User: The target is the co-chaperone DjlA N-terminal domain-containing protein from Hyphomicrobiales: MLDRFLSLITDLTEGPQEAFGDDDYRLAAAALLVHVMAVDGRVSDTERARIEAVLASGFALSAADTGRLIERAIDAEASADSWTSFADLLAKRLDEDGRRRIVDMMWSVVLADGAAAELEEAVVERAAALMGVEAPRR

The starting nanobody, numbered sequentially along its chain: EVQLVESGGGLVQAGGSLRLSCAASGSLSNIIIMGWYRQAPGKQRVVVASIFDVGLPDYSNSVKGRFTISRDNAKNTVYLQMNSLKPEDTAVYYCWLYKWGGKQYWGQGTQVTVSS

Structure prediction before any mutation:
């Protein structure tokens, strides 16, 4: 009852909300991006903003939907037994072009970060290998 | 295929300003991120500033507050406004972009020299 009311208010002001269920490949992609940026700890505000920019562009999402996706992804990444489960899901769900796009998202956020690049690059290289995509080069 | 052409480098006194331009031509759809790297003599190439296609400028700590990256989509040009220049900013500055599909492009570079 309350959920229906809140959904109606959102529709009147912002339009329909994306749900990002557990089997949505966009959630798995966002969780990988969170993992890359959190390799040395919590995701900072700067790192969050990079993830938001690439998710919005790569999935054609509104700012509101992107914010919901990254919040879901933070929870999913923190709860997962292994980050490789996200890469495995993407490898099964996406064709080669789709898997390439995910690696491009990961690489673009690494390229924006000059300070911690070696650890982040290693994660991207491992994810690319799991998804059968050539690792990017600096 | 993309071509990147930098301009605006030169010799400037410490405390001065320069504005670099990077004109992009060719196949310009599907850009993820553009930016500027620099390479000082004897050093490796490092990121200076970047901007995603949807916005969001970002800067290395050494240039925050002094440099501003901006983009003019109508001209397919990215700019780097460099204020309060220091001798430590002396380097070759490279324009760079990355596209969906794993394609990277680099300019030929423009020299910036800051004298004390």
């Amino acid at each position: 009852m309350l959920d229906r009311f809140l959904s109606l208010i959102t529709d009147l002001t912002e339009g329909p909300q994306e749900a990002f269920g557990d089997d949505d490949y966009r959630l798995a992609a966002a969780a990988l991006l969170v993992h890359v940026m959190a390799v040395d700890g919590r995701v900072s505000d700067t790192e969050r903003a990079r993830i938001e920019a690439v998710l919005a562009s790569g999935f054609a999402l509104s700012a509101a939907d992107t914010g919901r996706l990254i919040e879901r992804a933070i929870d999913a990444e923190a709860s997962a037994d292994s980050w490789t489960s996200f890469a495995d899901l993407l490898a099964k769900r996406l064709d080669e072009d789709g898997r390439r796009r995910i690696v491009d998202m990961m690489w673009s956020v690494v390229l924006a970060d000059g300070a911690a690049a070696e650890l982040e690059e290693a994660v991207v290289e491992r994810a690319a290998a799991l998804m059968g995509v050539e690792a990017p080069r600096r | 295929e993309v071509q990147l052409v930098e301009s605006g480098g030169g010799l400037v006194q410490a405390g001065g300003s320069l504005r670099l331009s990077c004109a992009a031509s060719g196949s310009l759809s599907n850009i993820i991120i553009m930016g500027w790297y620099r390479q000082a003599p004897g050093k490796q190439r490092v990121v200076v500033a970047s901007i995603f296609d949807v916005g969001l400028p970002d800067y290395s700590n050494s240039v925050k507050g002094r440099f501003t990256i901006s983009r003019d989509n109508a001209k397919n040009t990215v700019y780097l406004q460099m204020n309060s220049l220091k001798p430590e900013d002396t380097a070759v500055y490279y324009c760079w972009l990355y596209k969906w599909g794993g394609k990277q492009y680099w300019g030929q570079g423009t020299q910036v020299t800051v004298s004390s």

Model: Every structure and binding outcome here comes from a prediction model, not from measurement.

User: What does D58Y do in the binder's CDR2?

Model: It is predicted to destabilize the complex severely. Binder D58 forms a salt bridge with target R50, whereas the mutant has no reliable pose. Tyrosine removes the negative charge, and apparently nothing in this sequence compensates.

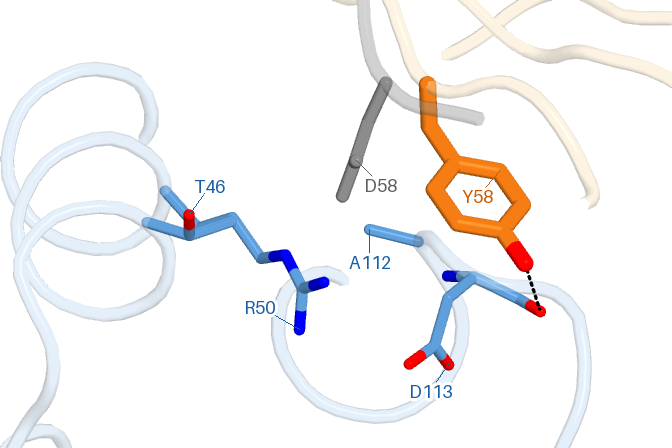
D58Y near target R50 and D113, with the old side chain gray, the new one orange and target residues blue. The close-ups each come from a single predicted structure, whose polar contacts are dashed; the description keeps to bonds found in a majority of the models.

User: What about G101R+G102Y in CDR3?

Model: A large destabilization is predicted. Both glycines hydrogen-bond to target D104 through their backbones, and the mutant cannot be placed with confidence. Bulky side chains may crowd or reshape the loop, though neither edit can be blamed individually.

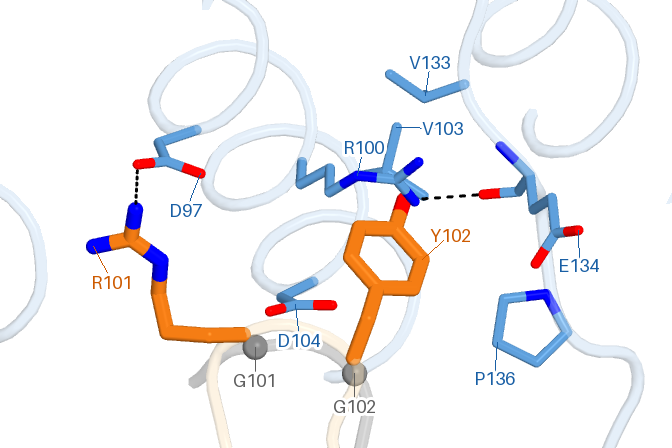
G101R+G102Y beside target R100, D104 and E134.

User: And D58N+W100F?

Model: This pair is predicted to destabilize the complex greatly, leaving its arrangement uncertain. Asparagine lacks the charge that pairs with target R50. Binder W100, in CDR3, lies against target V54, S57, G58, R101, D104 and M105, a surface phenylalanine may be too small to cover. Either edit could be responsible.

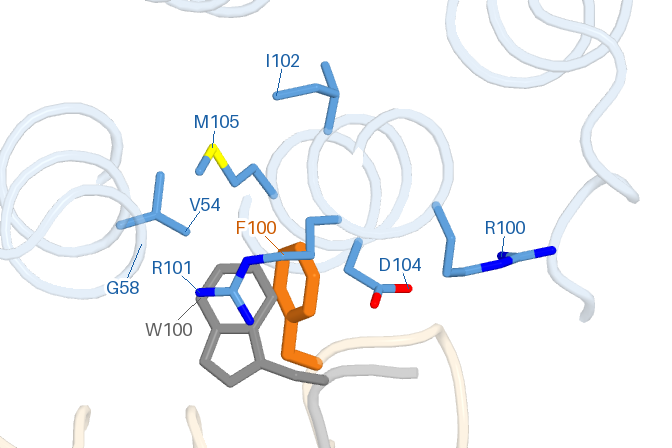
W100F, overlaid on the baseline pose, among target V54, G58, R101 and M105.

User: How does Y98I fare in CDR3?

Model: Strong destabilization is expected. Binder Y98 hydrogen-bonds to target D104 and rests against D104, W107, S108 and L111. The mutant's contacts are unresolved, but isoleucine offers neither the hydroxyl nor the broad ring.

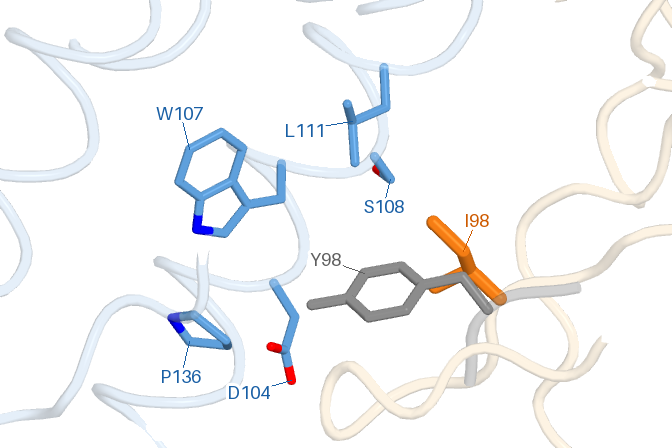
Y98I facing target D104, W107 and L111.

User: What about valine there, Y98V?

Model: It too is predicted to destabilize the complex sharply, with no dependable pose. Valine is shorter still, so it probably cannot span the helix surface from target D104 to L111.

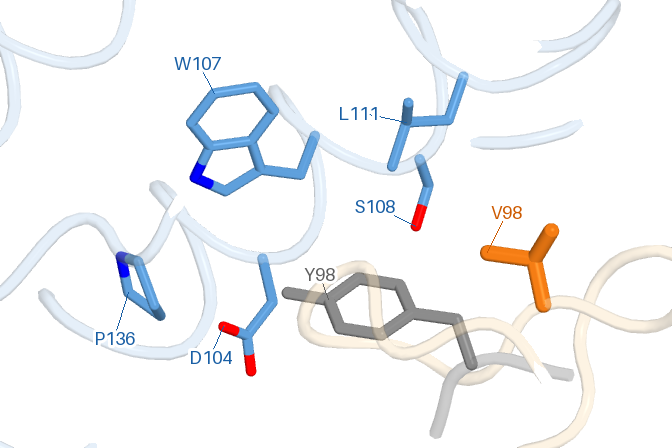
Y98V with target D104, S108 and L111.

User: What happens with F52M in CDR2?

Model: The modelled complex is much less stable. Binder F52 sits against target R50 and A53, while methionine's placement is unclear. Both are hydrophobic, which suggests that the flat, rigid ring matters.

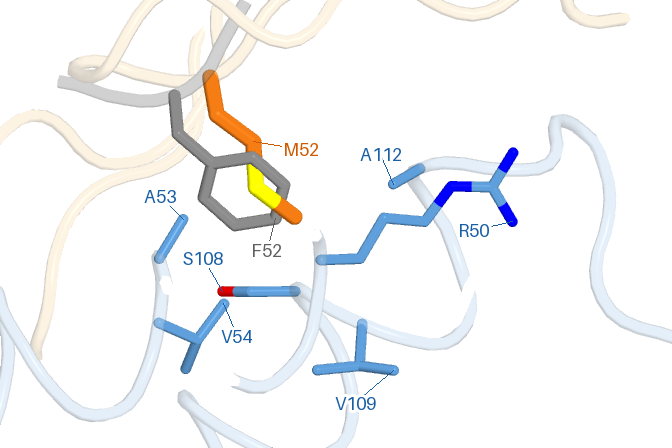
F52M near target R50, A53 and A112.

User: And S50A+D58R, both in CDR2?

Model: Together they are predicted to destabilize the complex heavily, and no clear pose emerges. Binder S50 only grazes target A112, while D58R puts a positive charge where an acid paired with target R50. Repulsion is plausible, but the lost serine hydroxyl could also contribute.

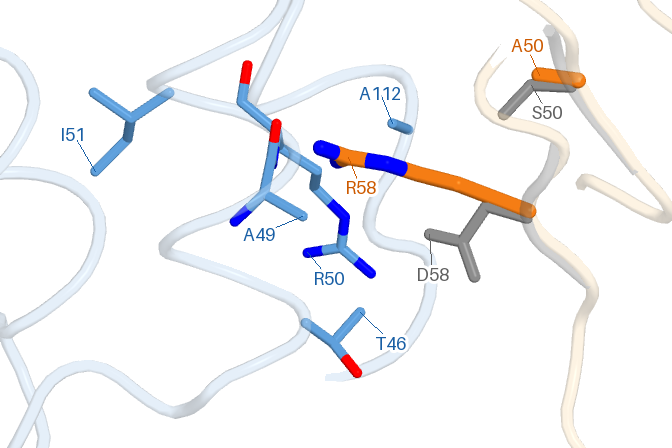
S50A+D58R, overlaid on the baseline pose, near target R50 and A112.

User: What does K99R do in CDR3?

Model: The prediction is a large destabilization, with the binder's position left uncertain. Binder K99 makes only marginal contact with target D104, and arginine keeps its charge, so the contacts do not explain this result.

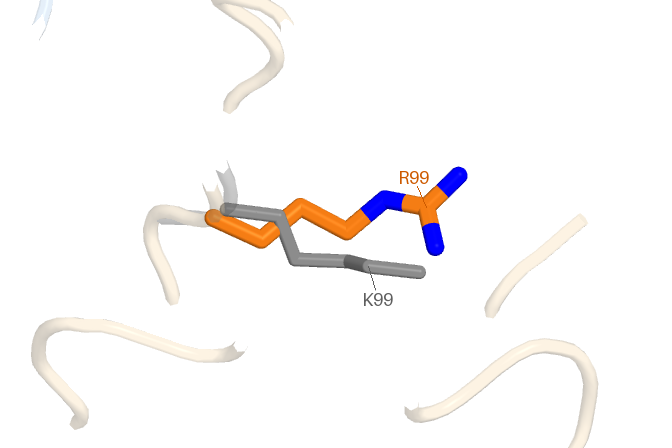
K99R, with no target residue close enough to draw.

User: How about D58E?

Model: This edit is predicted to stabilize the complex, and the mutant replaces the starting design as the baseline. Binder E58 keeps the salt bridge to target R50 and now also packs against it. The extra methylene probably gives the acid a more comfortable reach.

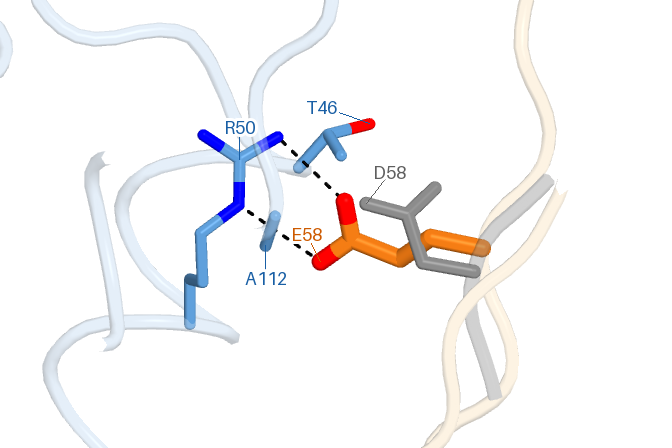
D58E beside target T46, R50 and A112.

User: From that baseline, what does E58N do?

Model: It is expected to destabilize the complex severely, so E58 stays. The mutant has no trustworthy pose. A shorter, neutral amide presumably gives up the salt bridge and packing with target R50 and offers little in return.

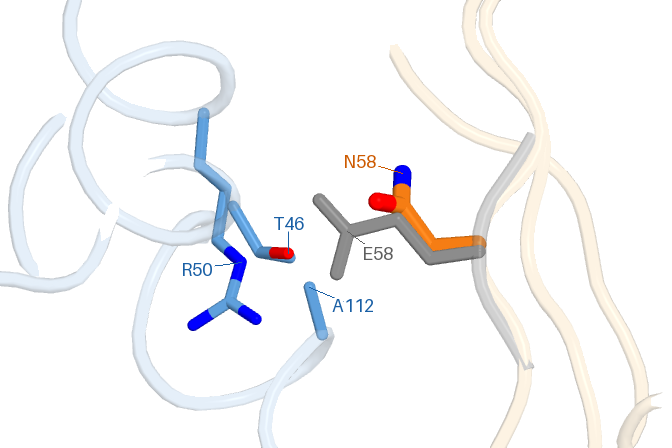
E58N, superimposed on the baseline pose, near target T46 and R50.

User: And Y98A?

Model: Alanine is predicted to destabilize the complex greatly. Its contacts cannot be assigned, but a methyl group cannot hydrogen-bond to target D104 and probably leaves a gap beside W107 and L111.

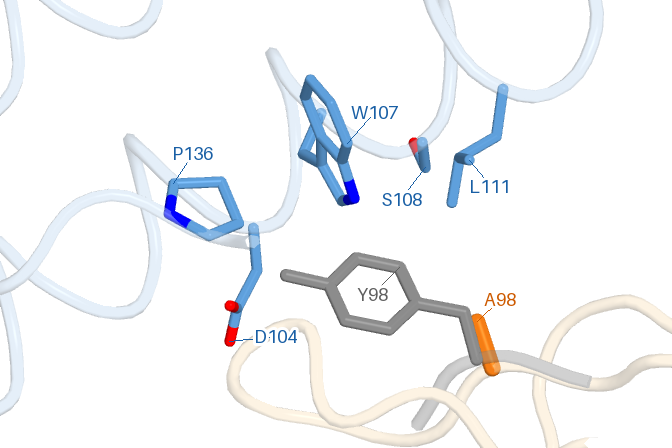
Y98A, superimposed on the baseline pose, opposite target D104, W107 and L111.

User: How does Y98R fare?

Model: Strong destabilization is predicted, with no credible pose. Although arginine's charge complements target D104, its flexible chain seems a poor substitute for a ring against target W107 and L111.

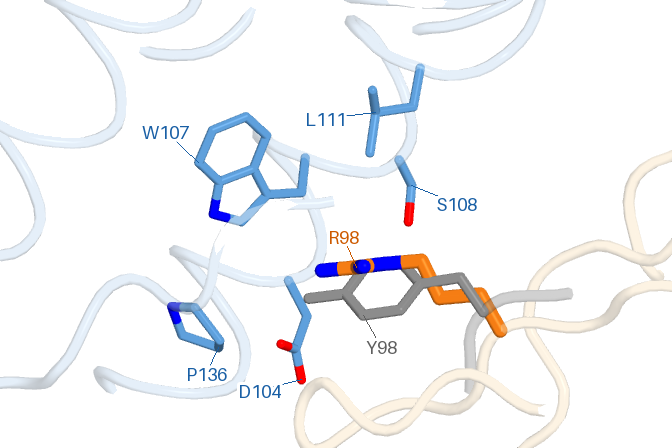
Y98R near target D104, W107 and S108.

User: What does F52H do?

Model: It is predicted to destabilize the complex sharply, leaving the binder's placement in doubt. In the baseline, binder F52 contacts target R50, A53 and A112. Histidine keeps a ring but is smaller and more polar, probably a poor match for those alanines.

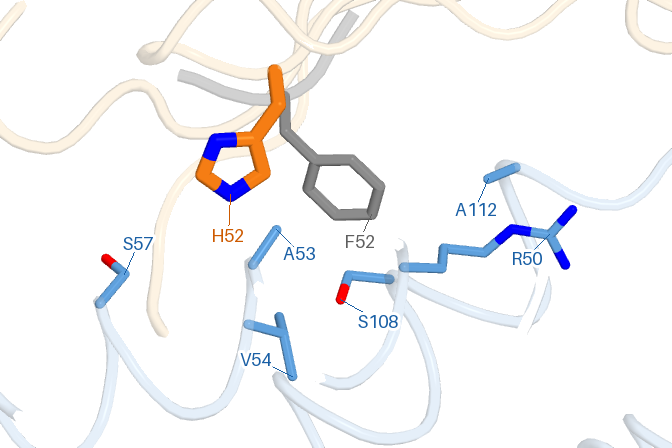
F52H, overlaid on the baseline pose, near target R50, A53 and A112.

User: What about I32T+Y98Q?

Model: The computed complex is far less stable, and its geometry is unresolved. Binder I32, in CDR1, leans on target D104 and S108, and threonine is smaller and more polar. Glutamine can hydrogen-bond but lacks tyrosine's ring. The other Y98 mutants suggest that this loss could suffice, leaving the effect of I32T unknown.

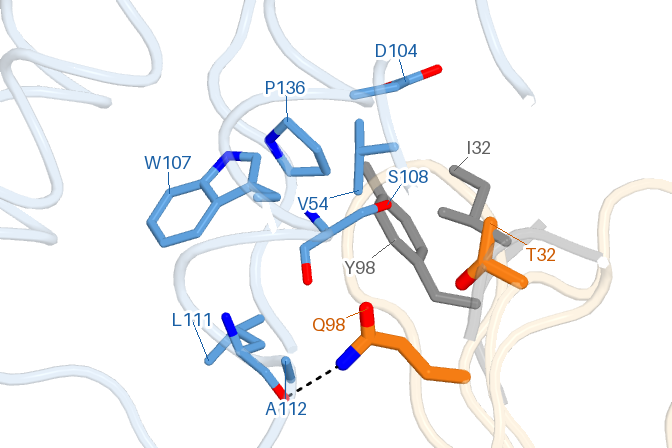
I32T+Y98Q facing target D104, W107, S108 and L111.

User: And I33V+V54T, in CDR1 and CDR2?

Model: Predicted stability is essentially unchanged, so the baseline stays. Binder I33 rests on target A112, whereas the shorter V33 only brushes target S108. Binder T54 keeps valine's contact with target A53. Nearby, binder F52 gains contact with target V54, binder L56 with target A53, and binder D53 hydrogen-bonds to target S57. Gains and losses may cancel.

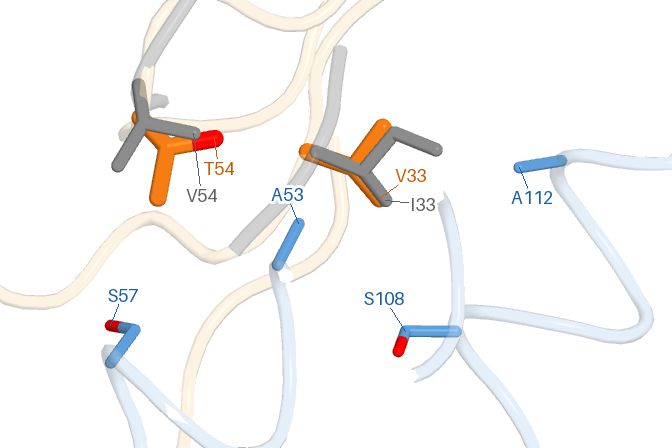
I33V+V54T beside target A53, S57, S108 and A112.

User: What happens with E58Y+K103G?

Model: The pair is predicted to stabilize the complex and becomes the baseline. Binder Y58 trades the salt bridge with target R50 for packing on target D113. In CDR3, K103 has no steady contact, and G103 just grazes target R137. Binder V47 now meets target D113, binder S50 hydrogen-bonds to the backbone of target A112, and binder F52 reaches target V54. Meanwhile, binder I32 leaves target D104 and S108, and binder Y37 loses its hydrogen bond to the backbone of target L111.

The binder seems to settle differently. Since D58Y alone is predicted to be strongly destabilizing, K103G may be what permits this shift, though no mutant tests it alone.

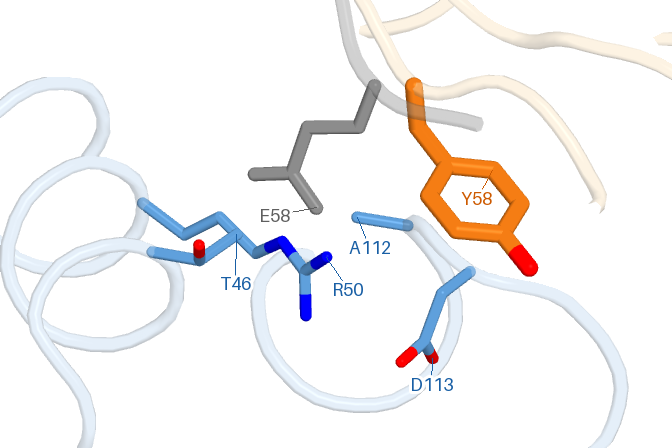
E58Y near target R50, A112 and D113.

User: What does V54T do by itself on this baseline?

Model: Stabilization is predicted, and the edit is kept. Like valine, binder T54 rests on target A53. Threonine keeps the branched shape and adds a hydroxyl that may suit the surroundings near target S57, but the unchanged contact does not explain the gain.

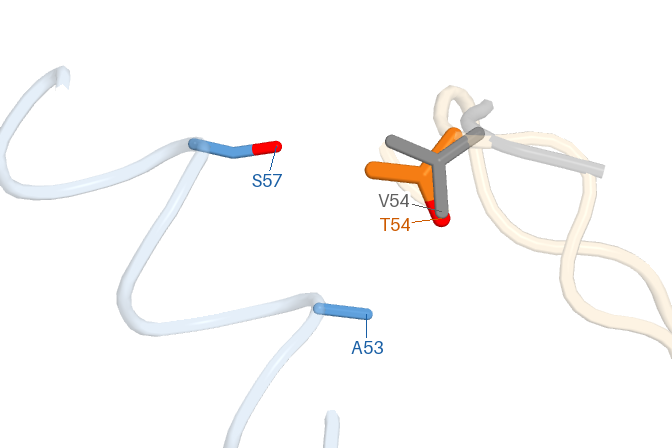
V54T beside target A53 and S57.

User: Which design is best overall, and what does this target want from a binder?

Model: The best carries V54T+D58Y+K103G relative to the start, with a confidently modelled interface and far greater predicted stability: EVQLVESGGGLVQAGGSLRLSCAASGSLSNIIIMGWYRQAPGKQRVVVASIFDTGLPYYSNSVKGRFTISRDNAKNTVYLQMNSLKPEDTAVYYCWLYKWGGGQYWGQGTQVTVSS

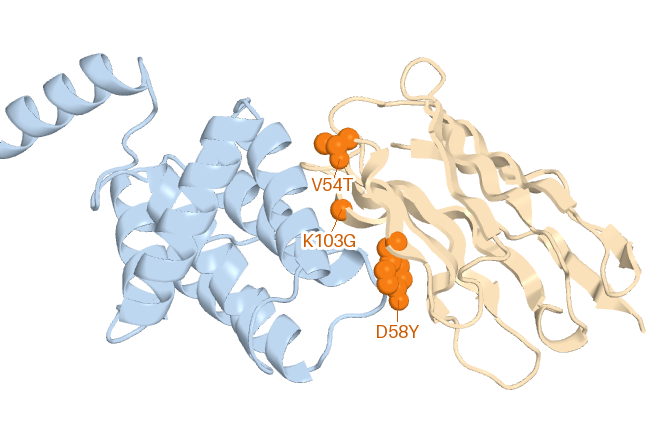
The final complex, with the target pale blue, the binder pale orange and V54T+D58Y+K103G as orange spheres.

The predictions favor aromatic side chains against the target's helices. Binder position 98 wants tyrosine, which hydrogen-bonds to target D104 and covers W107 and L111. Position 52 wants phenylalanine's nonpolar ring against target R50, A53, V54, S108 and A112. Binder W100 covers a broad patch including target V54 and M105, while binder G101 and G102 make backbone hydrogen bonds to target D104 and R138. These three look worth keeping, although they are changed only in paired edits.

Binder position 58 depends on context: glutamate suits target R50, while tyrosine against target D113 is favored when accompanied by binder G103. In that setting, position 54 prefers threonine to valine.

The predictions disfavor aliphatic or flexible polar replacements for Y98, methionine or histidine at 52, asparagine and probably arginine at 58, and bulky residues at 101 and 102 together. They also favor keeping K99, where even arginine is costly despite lysine's slight contact with the target.